# A nanobody on the strands and helices of an RNase H domain

The surface this nanobody covers is a stretch of beta strands, together with the helices and loops beside them. It mixes hydrophobic side chains, acidic groups and accessible backbone. It belongs to an RNase H type-1 domain-containing protein from Lactobacillaceae.

Here is the target sequence: MIKIYTDAAVRPIDQQASAGCVIVTDQQQYQLKTALGPMDNHQAEFAAAIWGFEQLQTFQLPPQIVMFYTDSRLVSDAITKNYSHHYAQQLALLNNQLDRFDPVVVQWIPDRDNQGAHHLALQALS

And here is the starting nanobody: QVQLQESGGGLVQPGGSLRLSCAASGSDLPIIAMGWYRQAPGKQREQVATIVDYGRPKYADSVKGRFTISRDNAKNTVYLQMNSLKPEDTAVYYCNAAYLITVFKVSRSWGQGTQVTVSS

Here is the predicted structure of the unmutated complex.
Amino acid sequence: MIKIYTDAAVRPIDQQASAGCVIVTDQQQYQLKTALGPMDNHQAEFAAAIWGFEQLQTFQLPPQIVMFYTDSRLVSDAITKNYSHHYAQQLALLNNQLDRFDPVVVQWIPDRDNQGAHHLALQALS
Amino acid sequence: QVQLQESGGGLVQPGGSLRLSCAASGSDLPIIAMGWYRQAPGKQREQVATIVDYGRPKYADSVKGRFTISRDNAKNTVYLQMNSLKPEDTAVYYCNAAYLITVFKVSRSWGQGTQVTVSS
């Protein structure tokens, strides 16, 4: 089983966004972060998820369940409903990533349970 | 523990159809994914079709357009409708369920398997 946690951070003054990602496999834990460029909080949560799954794909791990943890209700609801009024393009990109795995199961978690990904996102804001 | 009961296997002619069923019981733990896998003699077990709780099914390329997975959440039951069966579909078909022990810990259960034989 693979666990992937994603989170975004957005600096209010200039809308600069960043992503954090924690990937947990049977063997080890990966801690990843990146800048995303300027965007709003909701765009950033989708971008962090898309980027996180892109990183997971590069590991070429054997097929297994992927548990996707997010503290974004918008992202988790969009996946479970297969619909987003304002973020349909971002959802389509995310679904393309999710379709590469067997299967991906999204779980919403409160921010207090997502501190690792959040800390990484903050580190990438500069 | 989640227990899985498969049914619906059998012998069928090429071009025929079968419907497999798998009922989950024995626990109140949330089942987050169910699916069908198959194993032919001398081959590794392969994914056939999976469905998550919210209904985005995934299929192996070899069965797309011929097989349909569906789920009855009220009965904790998953179905595999197999149409246009080919001799290459001959295998033992296993049901699988993934379920939460906790939000952060997942386990899987496997059925005993049901034989599907496609032969003249």

We number residues sequentially along each chain, without an antibody numbering scheme. All structures and binding changes here are computed by a model, and none is measured. Each candidate is built from the running best and compared with it.

## CDR1 and CDR3 against the strands

We begin with I32V in CDR1, which is predicted to boost binding. The binder's Ile32 rests against the target's Met67 and Val105, while valine, one carbon shorter, keeps only Val105. Elsewhere, the binder's Gln47 and Arg56 gain hydrogen bonds to the target's Asp102 and Asn95, respectively, and its Lys58 loses one to the backbone of target Phe101. Perhaps the smaller side chain lets the nanobody settle differently. Val32 is carried forward.

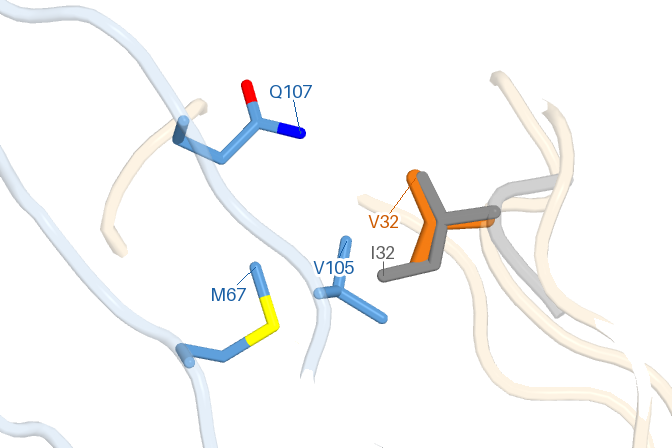
The I32V replacement beside target Met67, Val105 and Gln107, with the old side chain gray, the new one orange and target residues blue. Here and below, any dashes link polar atoms that lie close in one sampled model; the description keeps to bonds found in a majority of the models.

Next is L100H in CDR3, and it is predicted to diminish binding sharply. The binder's leucine only grazes the target's Met67 and Gln107, whereas histidine forms a hydrogen bond to Gln107. Contacts also reshuffle around target Asp102, which loses the binder's Gln47 and Lys58 and gains its Tyr37. A new hydrogen bond is no guarantee of progress: a polar ring may be costly to bury here, or leucine may help shape the loop. We keep Leu100.

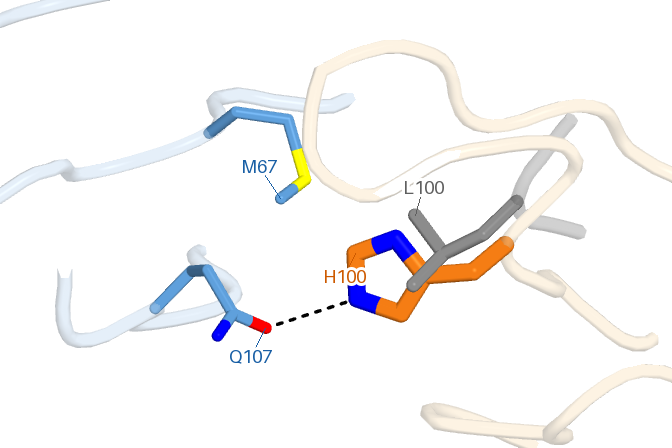
The L100H replacement with target Met67 and Gln107.

## CDR2 along the strand edge

With V52T, the model predicts a boost in binding. The binder's valine lies against target Pro103, while threonine, similar in shape but bearing a hydroxyl, just brushes Val104 and Val105. The notable gain is nearby, where the binder's Tyr54 adds a hydrogen bond to the backbone of target Val106. Threonine may help by letting that neighbour sit better along the strand. This candidate becomes the running best.

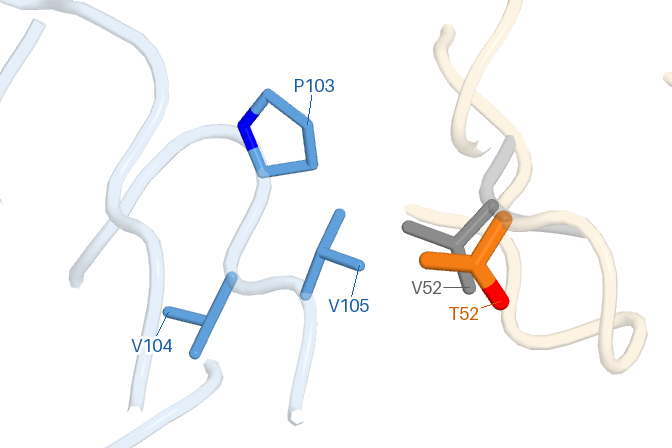
The V52T replacement near target Pro103, Val104 and Val105.

Now we pair Y54P with K58R, and predicted binding is diminished. The binder's Tyr54 reaches the target's Ile79, Thr80 and Val106 and hydrogen bonds to the backbone of Val104 and Val106. Proline retains only the Thr80 contact. At binder position 58, arginine keeps lysine's bond to the backbone of target Asp99, adds one to that of Phe101, and leans on Asp99 in place of Asp102. Losing the tyrosine is a plausible cause, but the pair does not separate the effects. Neither replacement stays.

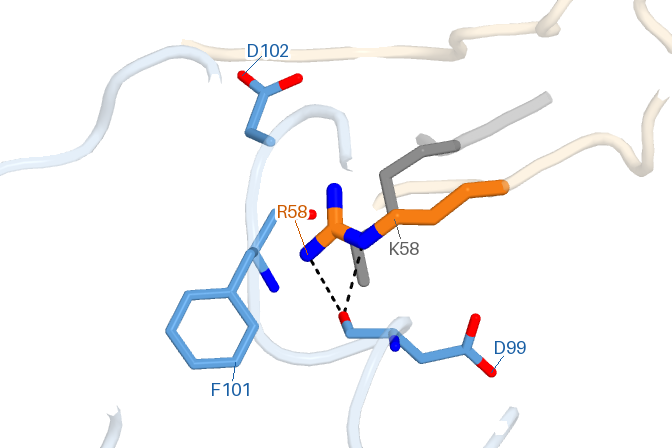
The K58R replacement with target Asp99, Phe101 and Asp102.

## From the hydrophobic face to the neighbouring loop

V106N, in the binder's CDR3, is also predicted to diminish binding. Valine sits against the target's Met1 and Met67, and asparagine holds on to Met1 alone. Methionines offer a greasy surface with little for an amide to bond to, which probably explains the loss. The binder keeps its valine.

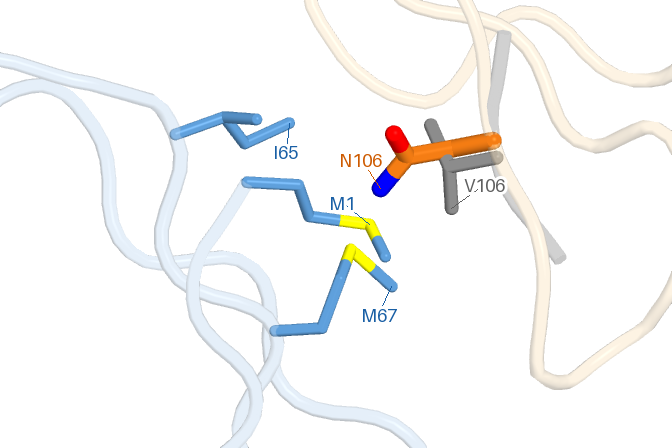
The V106N replacement with target Met1, Ile65 and Met67.

Back in CDR2, T50I together with T52S diminishes predicted binding. Isoleucine touches target Pro103 just as the binder's Thr50 does, while serine at 52 has no lasting contact with the target. The binder's Tyr54 loses its bond to the backbone of target Val106, and its Arg56 and Phe104 slip off target Leu98 and Tyr5. This fits the idea that Thr52 supports the loop's position, although the bulkier Ile50 could equally be responsible. Both threonines remain.

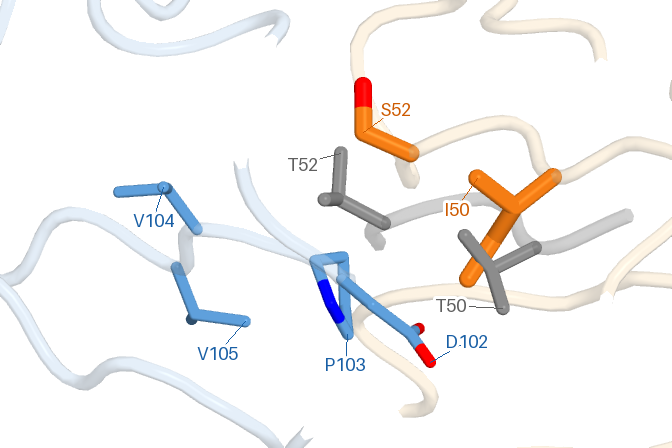
The T50I and T52S replacements beside target Asp102, Pro103, Val104 and Val105.

## The aromatic positions and their neighbours

For F104W in CDR3, the prediction is diminished binding. The binder's Phe104 nestles among the target's Tyr5, Tyr69, Ile109 and Asp113, and its backbone hydrogen bonds to Lys3. Tryptophan preserves all of this. The losses are over in CDR2: binder Thr50 leaves target Pro103, and binder Tyr54 and Arg56 lose bonds to the backbone of target Val106 and Asn95. The larger ring may nudge the whole nanobody, a cost that a new contact between its Arg108 and target Ile65 apparently does not repay. Phe104 stays.

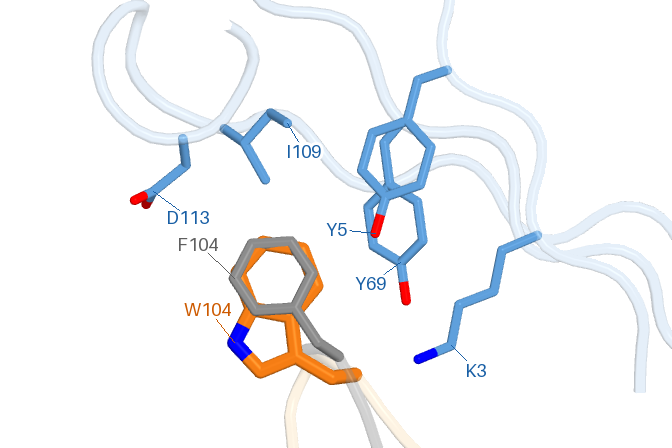
The F104W replacement among target Lys3, Tyr5, Tyr69, Ile109 and Asp113.

The candidate combining R56F and F104L is predicted to diminish binding greatly. The binder's Arg56 hydrogen bonds to target Asn95, lies along Leu98 and forms a salt bridge with Asp99. Phenylalanine, with neither charge nor side-chain donors, trades all that for a contact with Asn82. Meanwhile, leucine at binder position 104 keeps target Lys3, Tyr69 and Asp113 but loses Tyr5 and Ile109. Both sites give up contacts, so we cannot apportion the loss, and we discard the pair.

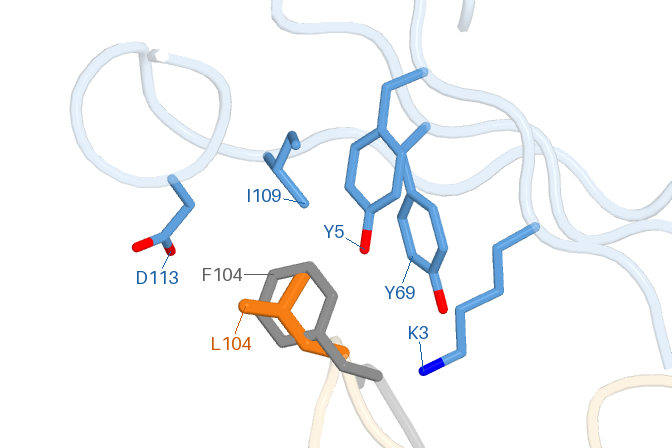
The F104L replacement with target Lys3, Tyr5, Tyr69, Ile109 and Asp113.

V32T leaves predicted binding essentially unchanged. Threonine meets target Val105 just as the binder's valine does. Taken with the earlier isoleucine, this suggests that compact shape matters more here than strict hydrophobicity. The running best keeps Val32.

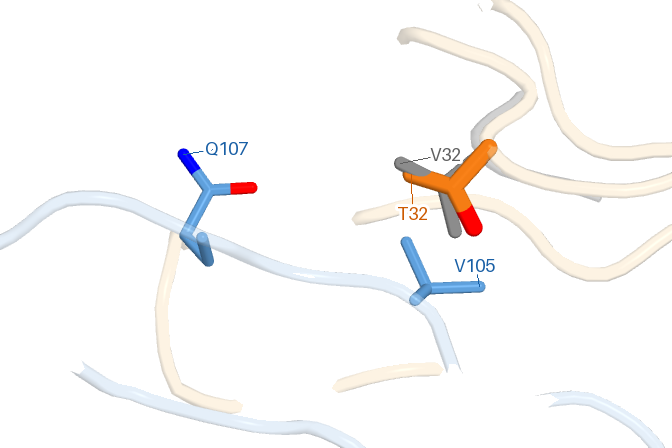
The V32T replacement next to target Val105 and Gln107.

What about Y54T? The model predicts greatly diminished binding. Threonine touches only target Thr80, giving up Ile79, Val106 and the tyrosine's bonds to the strand backbone. The binder's Thr50 and Arg56 also lose contact with target Pro103 and Leu98. Threonine has a hydroxyl too, but it is presumably too short to span the distance from helix to strand. We retain Tyr54.

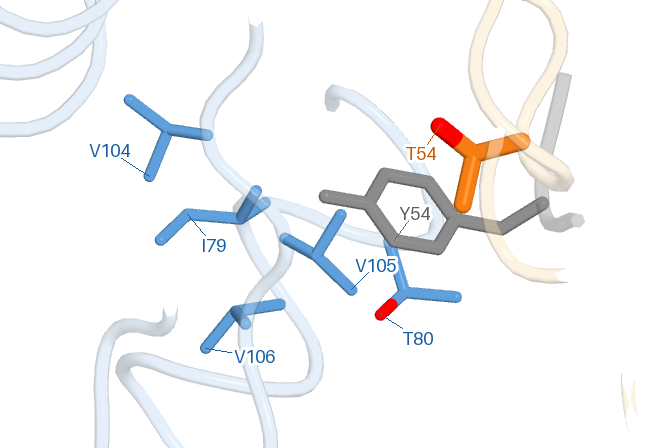
The Y54T replacement with target Ile79, Thr80, Val104, Val105 and Val106.

F104Y makes little difference to predicted binding. Like the binder's phenylalanine, tyrosine keeps the backbone bond to target Lys3 and rests against Tyr69 and Ile109. It loses Tyr5, and its contact with Asp113 becomes a hydrogen bond. The exchange looks roughly even, suggesting that the site accepts either six-membered ring. Phe104 remains in place.

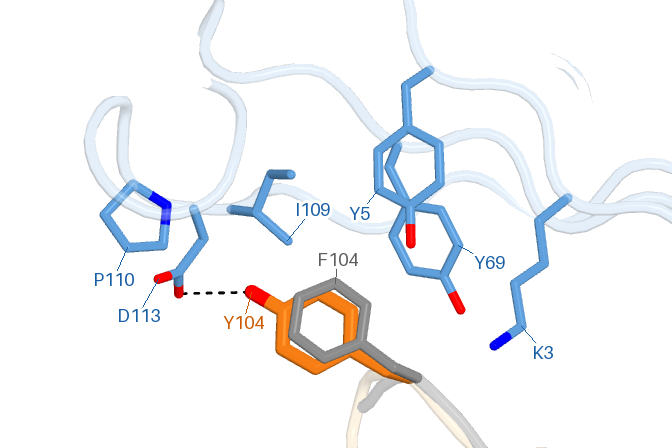
The F104Y replacement among target Lys3, Tyr5, Tyr69, Ile109, Pro110 and Asp113.

With T50N, predicted binding again holds about level. The binder's threonine and its replacement both lie against target Pro103, so either modest polar side chain seems to serve. We continue with Thr50.

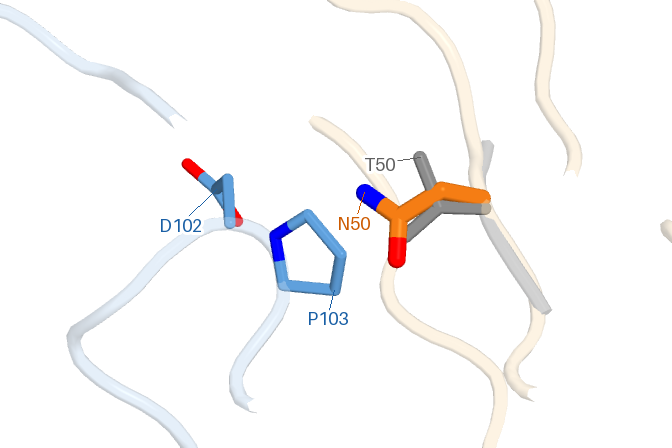
The T50N replacement beside target Asp102 and Pro103.

Putting Y54R together with F104L is predicted to diminish binding severely. Arginine at binder position 54 is long and can donate hydrogen bonds, yet of the tyrosine's partners it keeps only target Thr80. Leucine at 104 keeps only target Tyr69, and even the backbone bond to Lys3 disappears. The binder's Tyr37 and Lys58 find new contacts at target Asp102 and Phe101, but these apparently cannot compensate for removing both rings. Neither replacement is adopted.

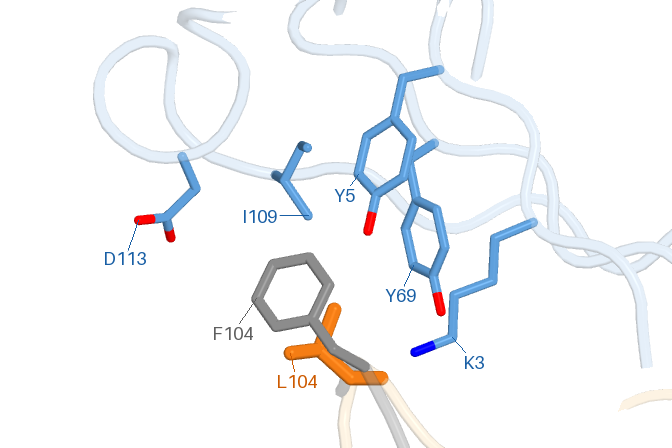
The F104L replacement, from the candidate that also carries Y54R, with target Lys3, Tyr5, Tyr69, Ile109 and Asp113.

Y54I on its own diminishes predicted binding by a wide margin. Isoleucine preserves the tyrosine's contacts with target Ile79 and Thr80, but loses the Val106 contact and the bonds to the strand backbone. The binder's Arg56 and Phe104 also part from target Leu98 and Tyr5. Hydrophobic contact with the helix seems insufficient without a link to the strand, and Tyr54 stays.

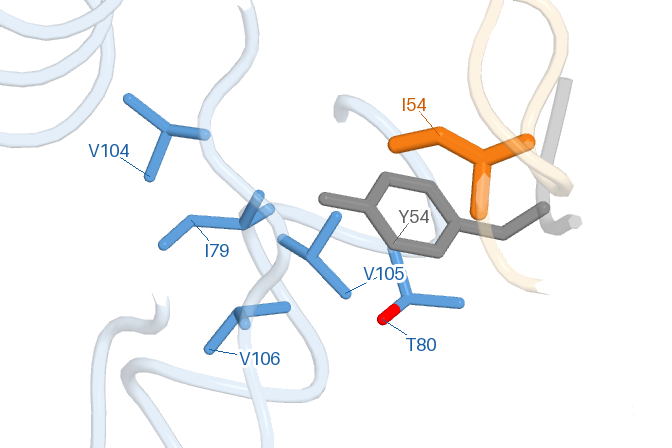
The Y54I replacement with target Ile79, Thr80, Val104, Val105 and Val106.

## The flanks of CDR2 and CDR3

P57T combined with R108E is predicted to boost binding. At binder position 57, neither proline nor threonine makes a persistent contact with the target. At 108, arginine only skims target Ile65, while glutamate settles against it. These contacts explain little. Removing a proline could relax CDR2, and reversing a charge could alter the electrostatics, but neither replacement is tested alone. Both are carried forward.

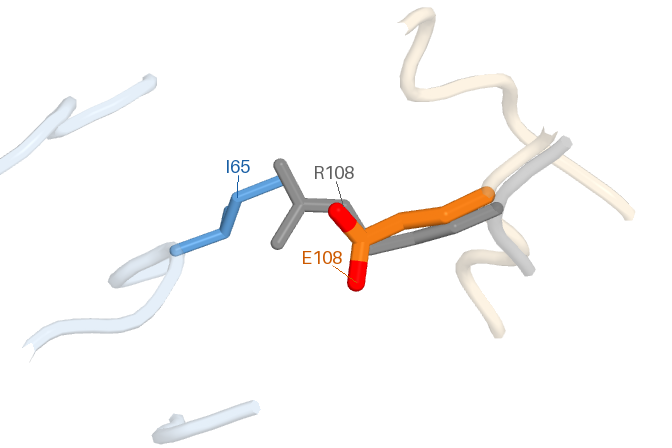
The R108E replacement beside target Ile65.

## The whole interface

That candidate is the overall best, carrying I32V, V52T, P57T and R108E. It is predicted to bind far better than the starting nanobody, and the model is confident in its interface.

Here is its sequence: QVQLQESGGGLVQPGGSLRLSCAASGSDLPIVAMGWYRQAPGKQREQVATITDYGRTKYADSVKGRFTISRDNAKNTVYLQMNSLKPEDTAVYYCNAAYLITVFKVSESWGQGTQVTVSS

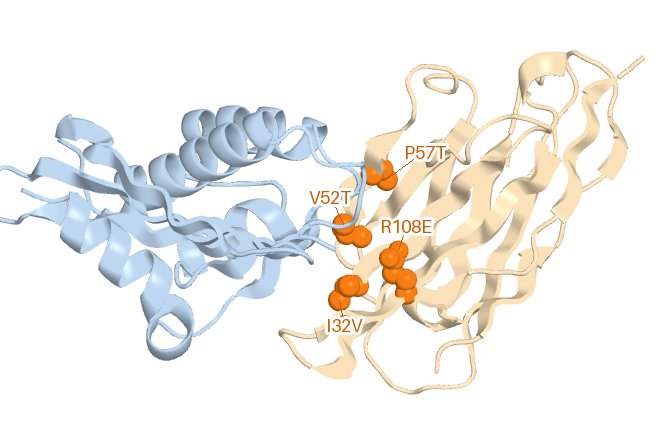
The whole final complex, with the target pale blue, the binder pale orange and the side chains that differ from the start shown as orange spheres.

So what does this target want? The predictions favor an aromatic anchor in each of CDR2 and CDR3. At binder position 54, they favor tyrosine, which links target Ile79 and Thr80 to the backbone of Val104 and Val106. At binder position 104, they favor phenylalanine or tyrosine against target Tyr69, Ile109 and Asp113. Between them, the binder's hydrophobic Val106 covers target Met1 and Met67. Its basic Arg56 and Lys58 pair with target Asp99 and Asp102, though neither is varied alone.

Around these anchors, the predictions favor compact side chains on the binder: valine or threonine at 32, threonine or asparagine at 50, and threonine at 52. Thr57 and Glu108 are supported only as a pair. They argue against histidine at 100, asparagine at 106, tryptophan at 104 and, most consistently, giving up the tyrosine at 54.